Substitutions in a minibinder against a molybdopterin synthase sulfur carrier subunit

The target was the molybdopterin synthase sulfur carrier subunit from Candidatus Schekmanbacteria.

Target sequence: MKVKIKFFAALREGIGKSEIEINIPSGSRLNGLIERLEKEYKAIAEFKTSIAYSINMEYVRGDEVLKEGDEIALIPPVSGGCPMMSL

Starting binder sequence: MSSREALIVIFFELFHEAIRDARRSDDPAEQREYVRNALEVLEALVDLLDDDNRDVVERAVRRLASRIERVVGGDPEIRRELERARARLAQ

Computed backbone of the complex, before any changes:
């Protein structure tokens, strides 16, 4: 089945693309997709547990079964330790 | 807080980071990259638009688009993307 992956901010920068389409086995779960992406993209592996996910513009907190045509967004953490951010 | 509201908050935070990074950059190529990040977030905010949040999202997108224009100025590709985003709000 085919799904679309969207990358934001530091992930977009590190991967060099804002989105990709990939084929995965039918009945695949979000966590399985994430493990695959971590192996393919160093930028994803570097942020690992800090990435927030959405499926079809719905924030996801757990593991979900993916469906044909799903859009998965990978949203990296904001670098909140920078003092200049408050300006 | 709903799932959509949580994403809106997250995307606002990403937008502010992208604009901050663009303002700090001395390199036009880096600055353009950070503006791209802000544009992608703006499009995501438009995608979150629904009947319950239309007024909030429309005001946010217009204000954030103005912030991008101040950073980049006259880049015609960026202007075109901002116009597309504004047109999607009118749907």
């Amino acid at each position: 089945m085919k799904v679309k992956i969207k990358f934001f901010a530091a992930l977009r920068e590190g991967i060099g693309k804002s989105e990709i389409e990939i084929n995965i086995p039918s009945g695949s779960r979000l966590n399985g997709l994430i493990e695959r992406l971590e192996k393919e993209y160093k930028a994803i592996a570097e942020f690992k547990t800090s990435i927030a996910y959405s499926i079809n513009m719905e924030y996801v907190r757990g593991d979900e079964v993916l469906k044909e045509g799903d859009e998965i967004a990978l949203i990296p953490p904001v670098s909140g330790g920078c003092p200049m951010m408050s300006l | 807080m709903s799932s959509r509201e949580a994403l809106i908050v997250i995307f606002f935070e990403l937008f502010h980071e992208a604009i901050r990074d663009a303002r700090r950059s001395d390199d036009p190529a880096e600055q353009r990259e950070y503006v791209r990040n802000a544009l992608e977030v703006l499009e995501a905010l438009v995608d979150l638009l629904d009947d319950d949040n239309r007024d909030v999202v429309e005001r946010a997108v217009r204000r954030l688009a103005s912030r991008i224009e101040r950073v980049v100025g006259g880049d015609p590709e960026i202007r075109r993307e901002l116009e597309r985003a504004r047109a999607r709000l009118a749907q």

All structures and effects described here were predicted by computation, and none was measured.

The first mutant changed the binder's E to K at position 13 and L to M at position 14, both in helix 1. E13 had grazed target V78, and L14 had rested against target I75. The mutant ranked worse than the starting design and was dropped. It could not be placed reliably on the target, so no contacts explained the decline.

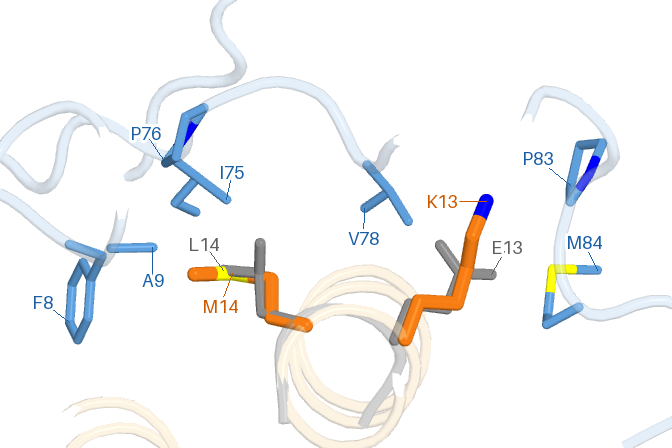
E to K at position 13 and L to M at position 14 near target I75 and V78, with old side chains gray, new ones orange and target residues blue. The close-ups each come from a single predicted structure, whose polar contacts are dashed; the text goes by what most predictions agree on, which may be fewer bonds.

The second mutant combined S to P at position 3, D to N at position 21 and V to L at position 57. Only S3, early in helix 1, had engaged the target, hydrogen bonding to its E58 and the backbone of its Y59. Predicted affinity increased greatly, and this became the running best. P3 lay against both target residues and made a backbone-to-backbone hydrogen bond with Y59, which now met binder A6 instead of L7. The other two sites still made no steady contact, so proline, which can stiffen the start of a helix, was the likeliest contributor, though it was not tested alone.

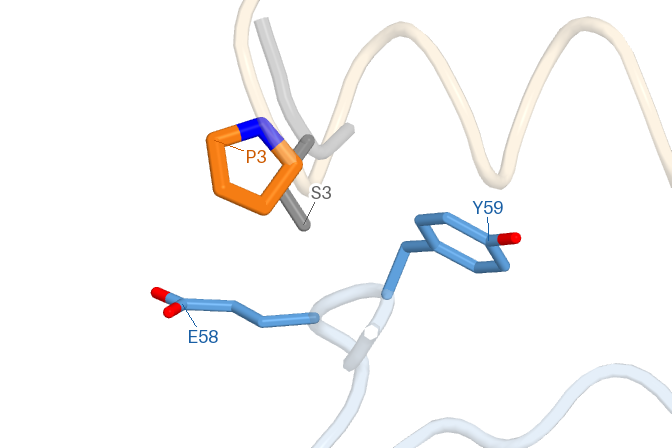
S to P at position 3, beside target E58 and Y59.

Next came E to Y at position 17, with N to T at position 37 and D to W at position 47 in helix 2. E17 had touched target V78 and hydrogen bonded to S79; N37 had touched target A9 and bonded to R12 and E13; D47 had skimmed target K6 and M57. The combination was predicted to be deleterious. W47 leaned on target M57, but the hydrogen bonds to target S79 and E13 disappeared, and binder E33 approached the like-charged target E13. These polar changes may have outweighed the added packing.

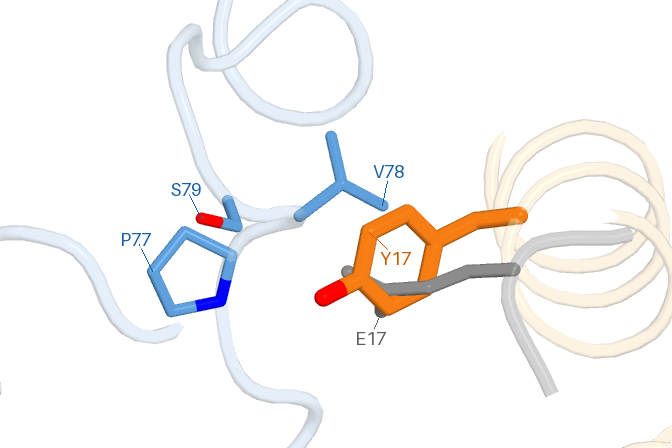
E to Y at position 17, beside target P77, V78 and S79.

The substitution of D to E at position 55 altered a helix 3 residue with no lasting target contact. It was predicted to be neutral and was not kept. E55 likewise stayed clear of the target, with the same charge.

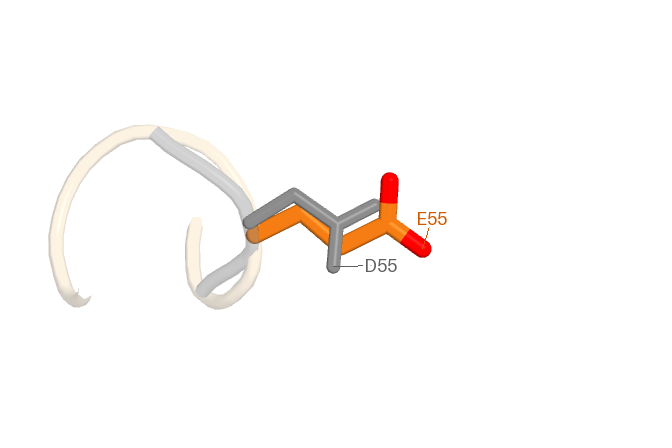
D to E at position 55, with no target residue close enough to draw.

Another mutant carried P to R at position 3, R to Q at position 4 and R to K at position 20. P3 had sat against target E58 and Y59, while R4 and R20 had brushed target M57 and V78, respectively. It ranked far worse, and no dependable binding arrangement emerged. Removing the proline was a plausible cause, but could not be separated from removing the arginines.

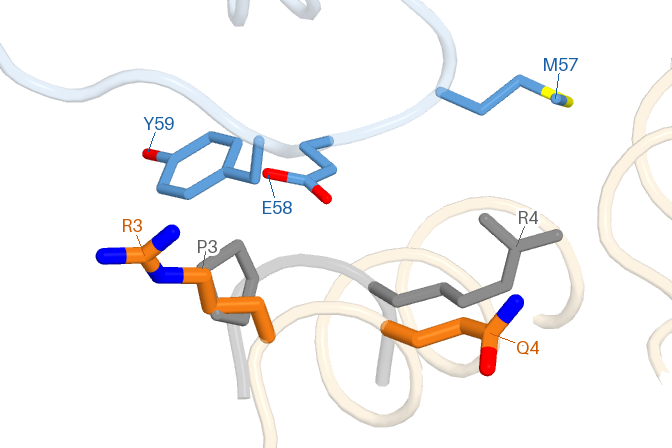
P to R at position 3 and R to Q at position 4, laid onto the earlier design's pose beside target M57, E58 and Y59.

E to R at position 33 was paired with P to A at position 76. In helix 2, E33 had formed a salt bridge and a backbone hydrogen bond with target R12; binder P76, in helix 4, had no steady target partner. The pair ranked better and became the running best. R33 lay against target E13, binder E40 took over the bridge to target R12, and binder I10 reached target M84. Arginine may have suited the acidic E13, although A76 could have helped from outside the interface.

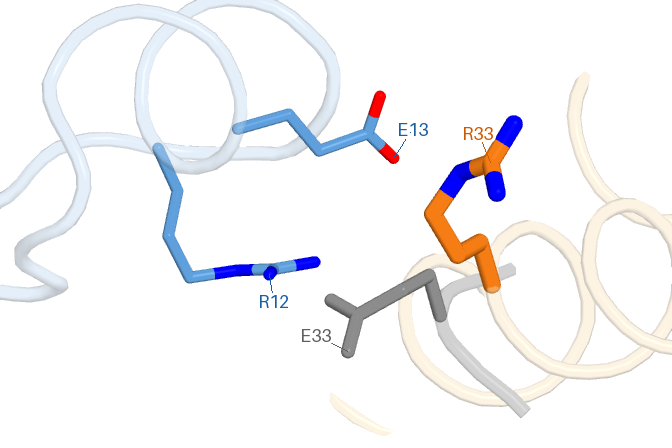
E to R at position 33, beside target R12 and E13.

The substitution of A to Y at position 18 enlarged a helix 1 side chain that had made no consistent target contact. It was predicted to be beneficial and joined the running best. Y18 reached target A9, while binder L14 traded that residue for target V78. The ring probably covered surface that alanine was too short to reach.

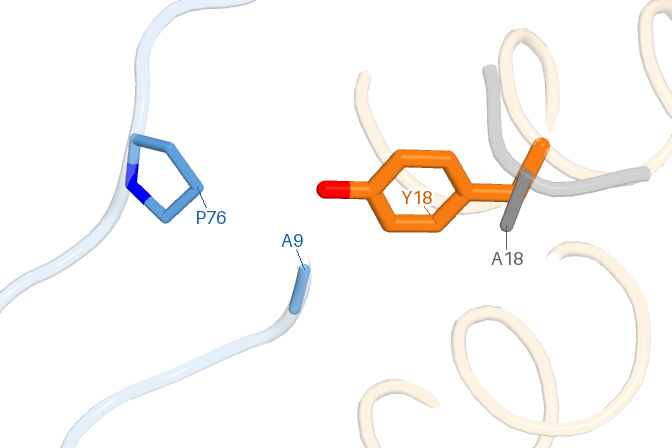
A to Y at position 18, beside target A9 and P76.

P to I at position 3 was then combined with L to I at position 14. P3 had contacted target E58 and Y59, and L14 target V78. Predicted affinity decreased sharply, and the complex could not be modelled with confidence. Either the lost proline or the beta branch of isoleucine at position 14 might have spoiled the fit.

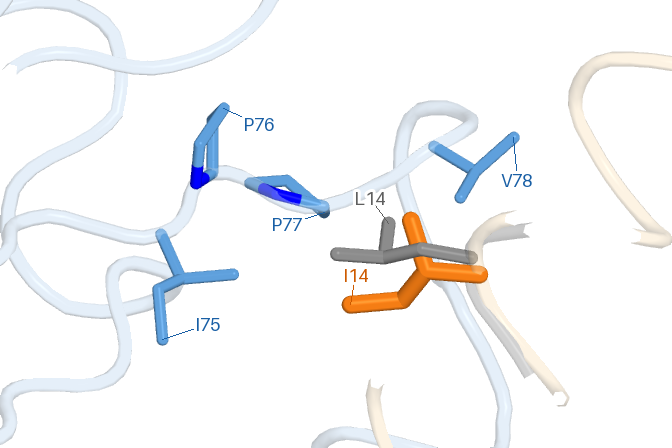
L to I at position 14, beside target I75, P76, P77 and V78.

The next substitution was R to M at position 33, where arginine by now only grazed target E13. This mutant ranked worse. Methionine made the same marginal contact, suggesting that the positive charge near the target's glutamate had mattered more than packing.

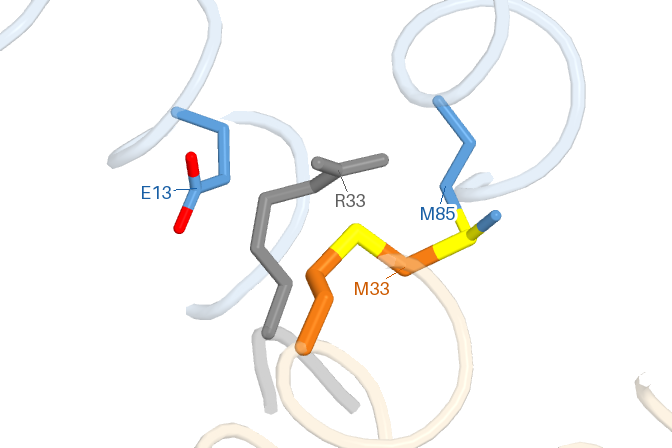
R to M at position 33, near target E13 and M85.

A further mutant joined P to G at position 3 with E to P at position 40. P3 had adjoined target E58 and Y59; E40 had lain on target F8, bonded to the backbone of A9 and bridged to R12. The pair was predicted to be strongly deleterious. The binder shifted, G3 kept only the backbone bond to target Y59, and P40 touched target F8 and R12 without polar bonds. Proline in the middle of helix 2 may also have strained it.

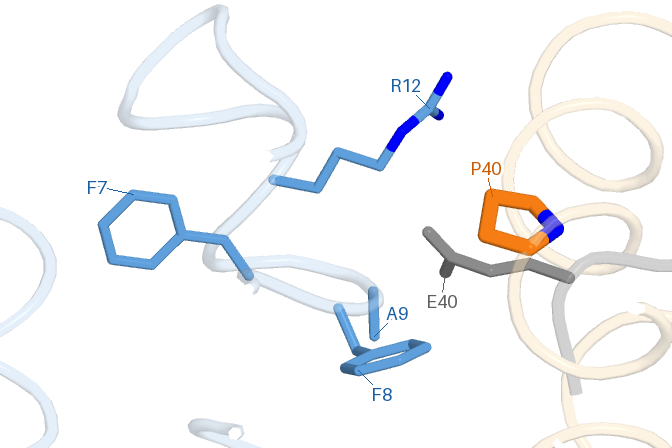
E to P at position 40, beside target F8, A9 and R12.

Y to I at position 18 came with A to F at position 44. The old residues had contacted target A9 and F8, respectively. Predicted affinity was essentially unchanged, and the running best stood. F44 added target M57 to its contacts, but I18 scarcely reached target A9, and binder E40 lost its hold on target F8 and A9. Gains and losses may have cancelled.

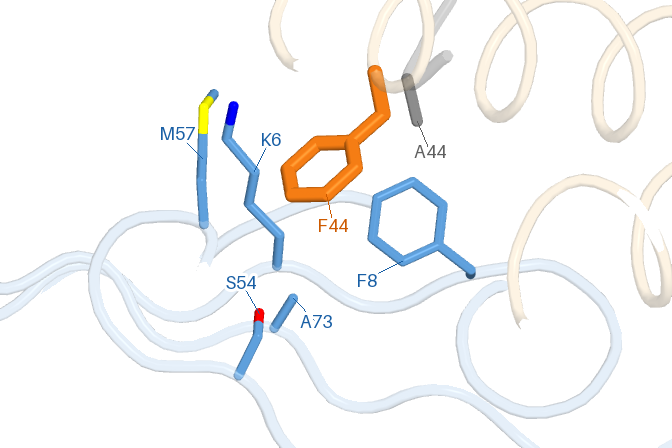
A to F at position 44, near target F8 and M57.

The substitution of F to I at position 11 replaced a helix 1 ring lodged against target F8 and I75. The mutant ranked far worse. I11 made no stable target contact, apparently lacking the reach and breadth to cover this hydrophobic patch.

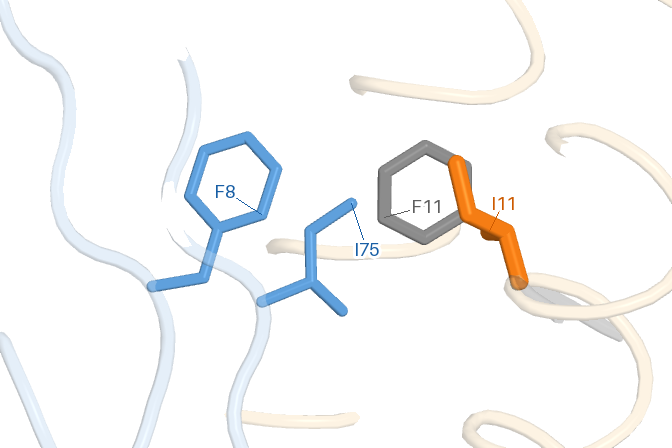
F to I at position 11, beside target F8 and I75.

N to S at position 37 shortened a residue that had touched target A9 and hydrogen bonded to target R12. A large decrease in predicted affinity followed. S37 kept the first contact but not the bond, and binder E17 lost its bond to the backbone of target S79. Serine was probably too short to replace the amide.

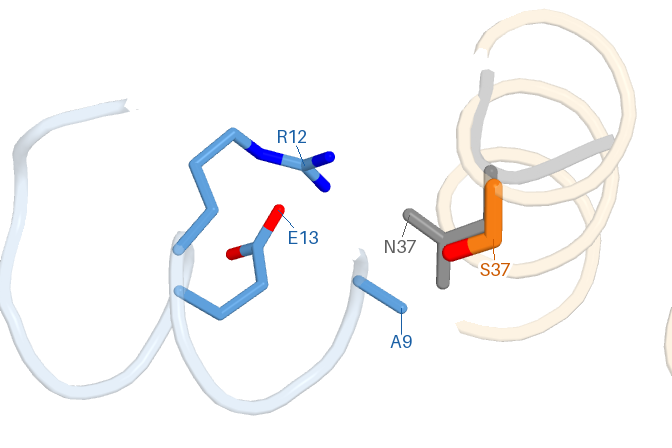
N to S at position 37, beside target A9, R12 and E13.

E to G at position 13 was tried with L to W at position 14. Binder E13 had skimmed target V78 and P83, and L14 had pressed against target V78. This mutant ranked far worse, and its placement on the target was uncertain. Tryptophan may have been too bulky, or glycine may have loosened the helix.

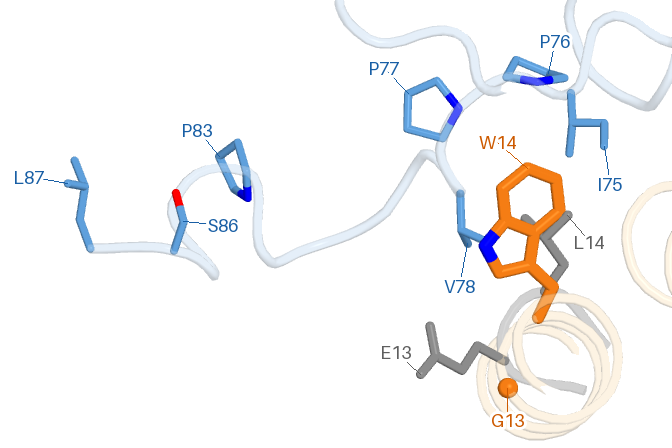
E to G at position 13 and L to W at position 14, near target I75, V78 and P83.

Another mutant made A to M at position 6, F to L at position 11 and L to F at position 48. A6 had contacted target Y59 and M84, F11 target F8 and I75, and L48 target M57. The set was predicted to be highly deleterious. M6 kept only Y59 and F48 kept M57, while L11 merely brushed I75. As with isoleucine at position 11, the missing ring was the likeliest cause.

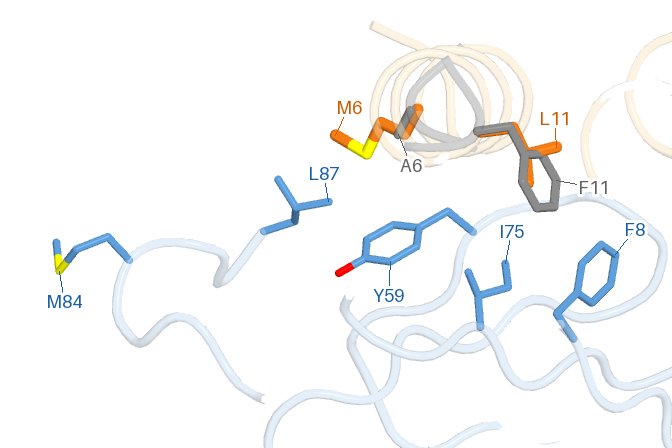
A to M at position 6 and F to L at position 11, near target F8, Y59 and I75.

E to G at position 17 was combined with Y to Q at position 34. E17 had touched target V78 and hydrogen bonded to S79, whereas Y34 in helix 2 had no regular target contact. Predicted affinity increased, making this the running best. G17 only grazed target V78, Q34 stayed off the interface, and the binder shifted so that its Y18 moved from target A9 to V78. Glycine may have made room for this shift, but the contacts alone did not explain the gain.

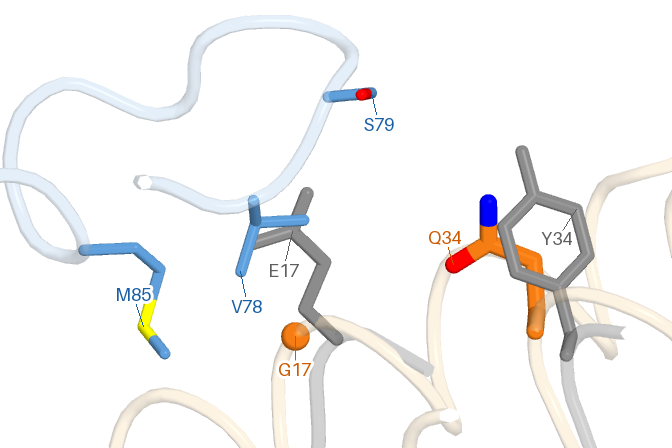
E to G at position 17 and Y to Q at position 34, with target V78, S79 and M85.

That mutant was the best design overall, ranking far better than the start, with a confidently predicted interface.

Final binder sequence: MSPREALIVIFFELFHGYIRNARRSDDPAEQRRQVRNALEVLEALVDLLDDDNRDVLERAVRRLASRIERVVGGDAEIRRELERARARLAQ

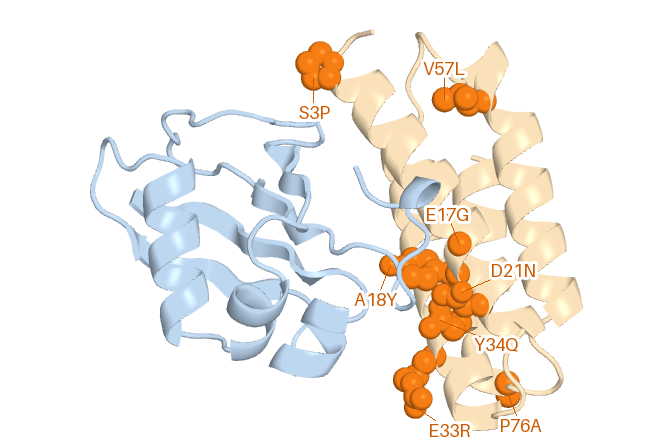
The final complex, with the target pale blue, the binder pale orange and side chains that differ from the start as orange spheres.

The predictions favored a binder that met this target with two helices. In helix 1, they favored proline at position 3 against target E58 and Y59, phenylalanine at position 11 against target F8 and I75, and leucine at position 14 with tyrosine at position 18 around target V78. Binder A6, L7, I10, A44 and L48 supplied further nonpolar packing near target F8, M57 and Y59. In helix 2, they favored polar complementarity: a positive charge at position 33 near target E13, and asparagine at position 37 and glutamate at position 40 to engage target R12.

The clearest things to avoid were a smaller aliphatic residue at position 11, serine at position 37 and loss of the positive charge at position 33. Replacing binder P3 or L14, or placing proline at position 40, was also disfavored, though each was tried only alongside other substitutions.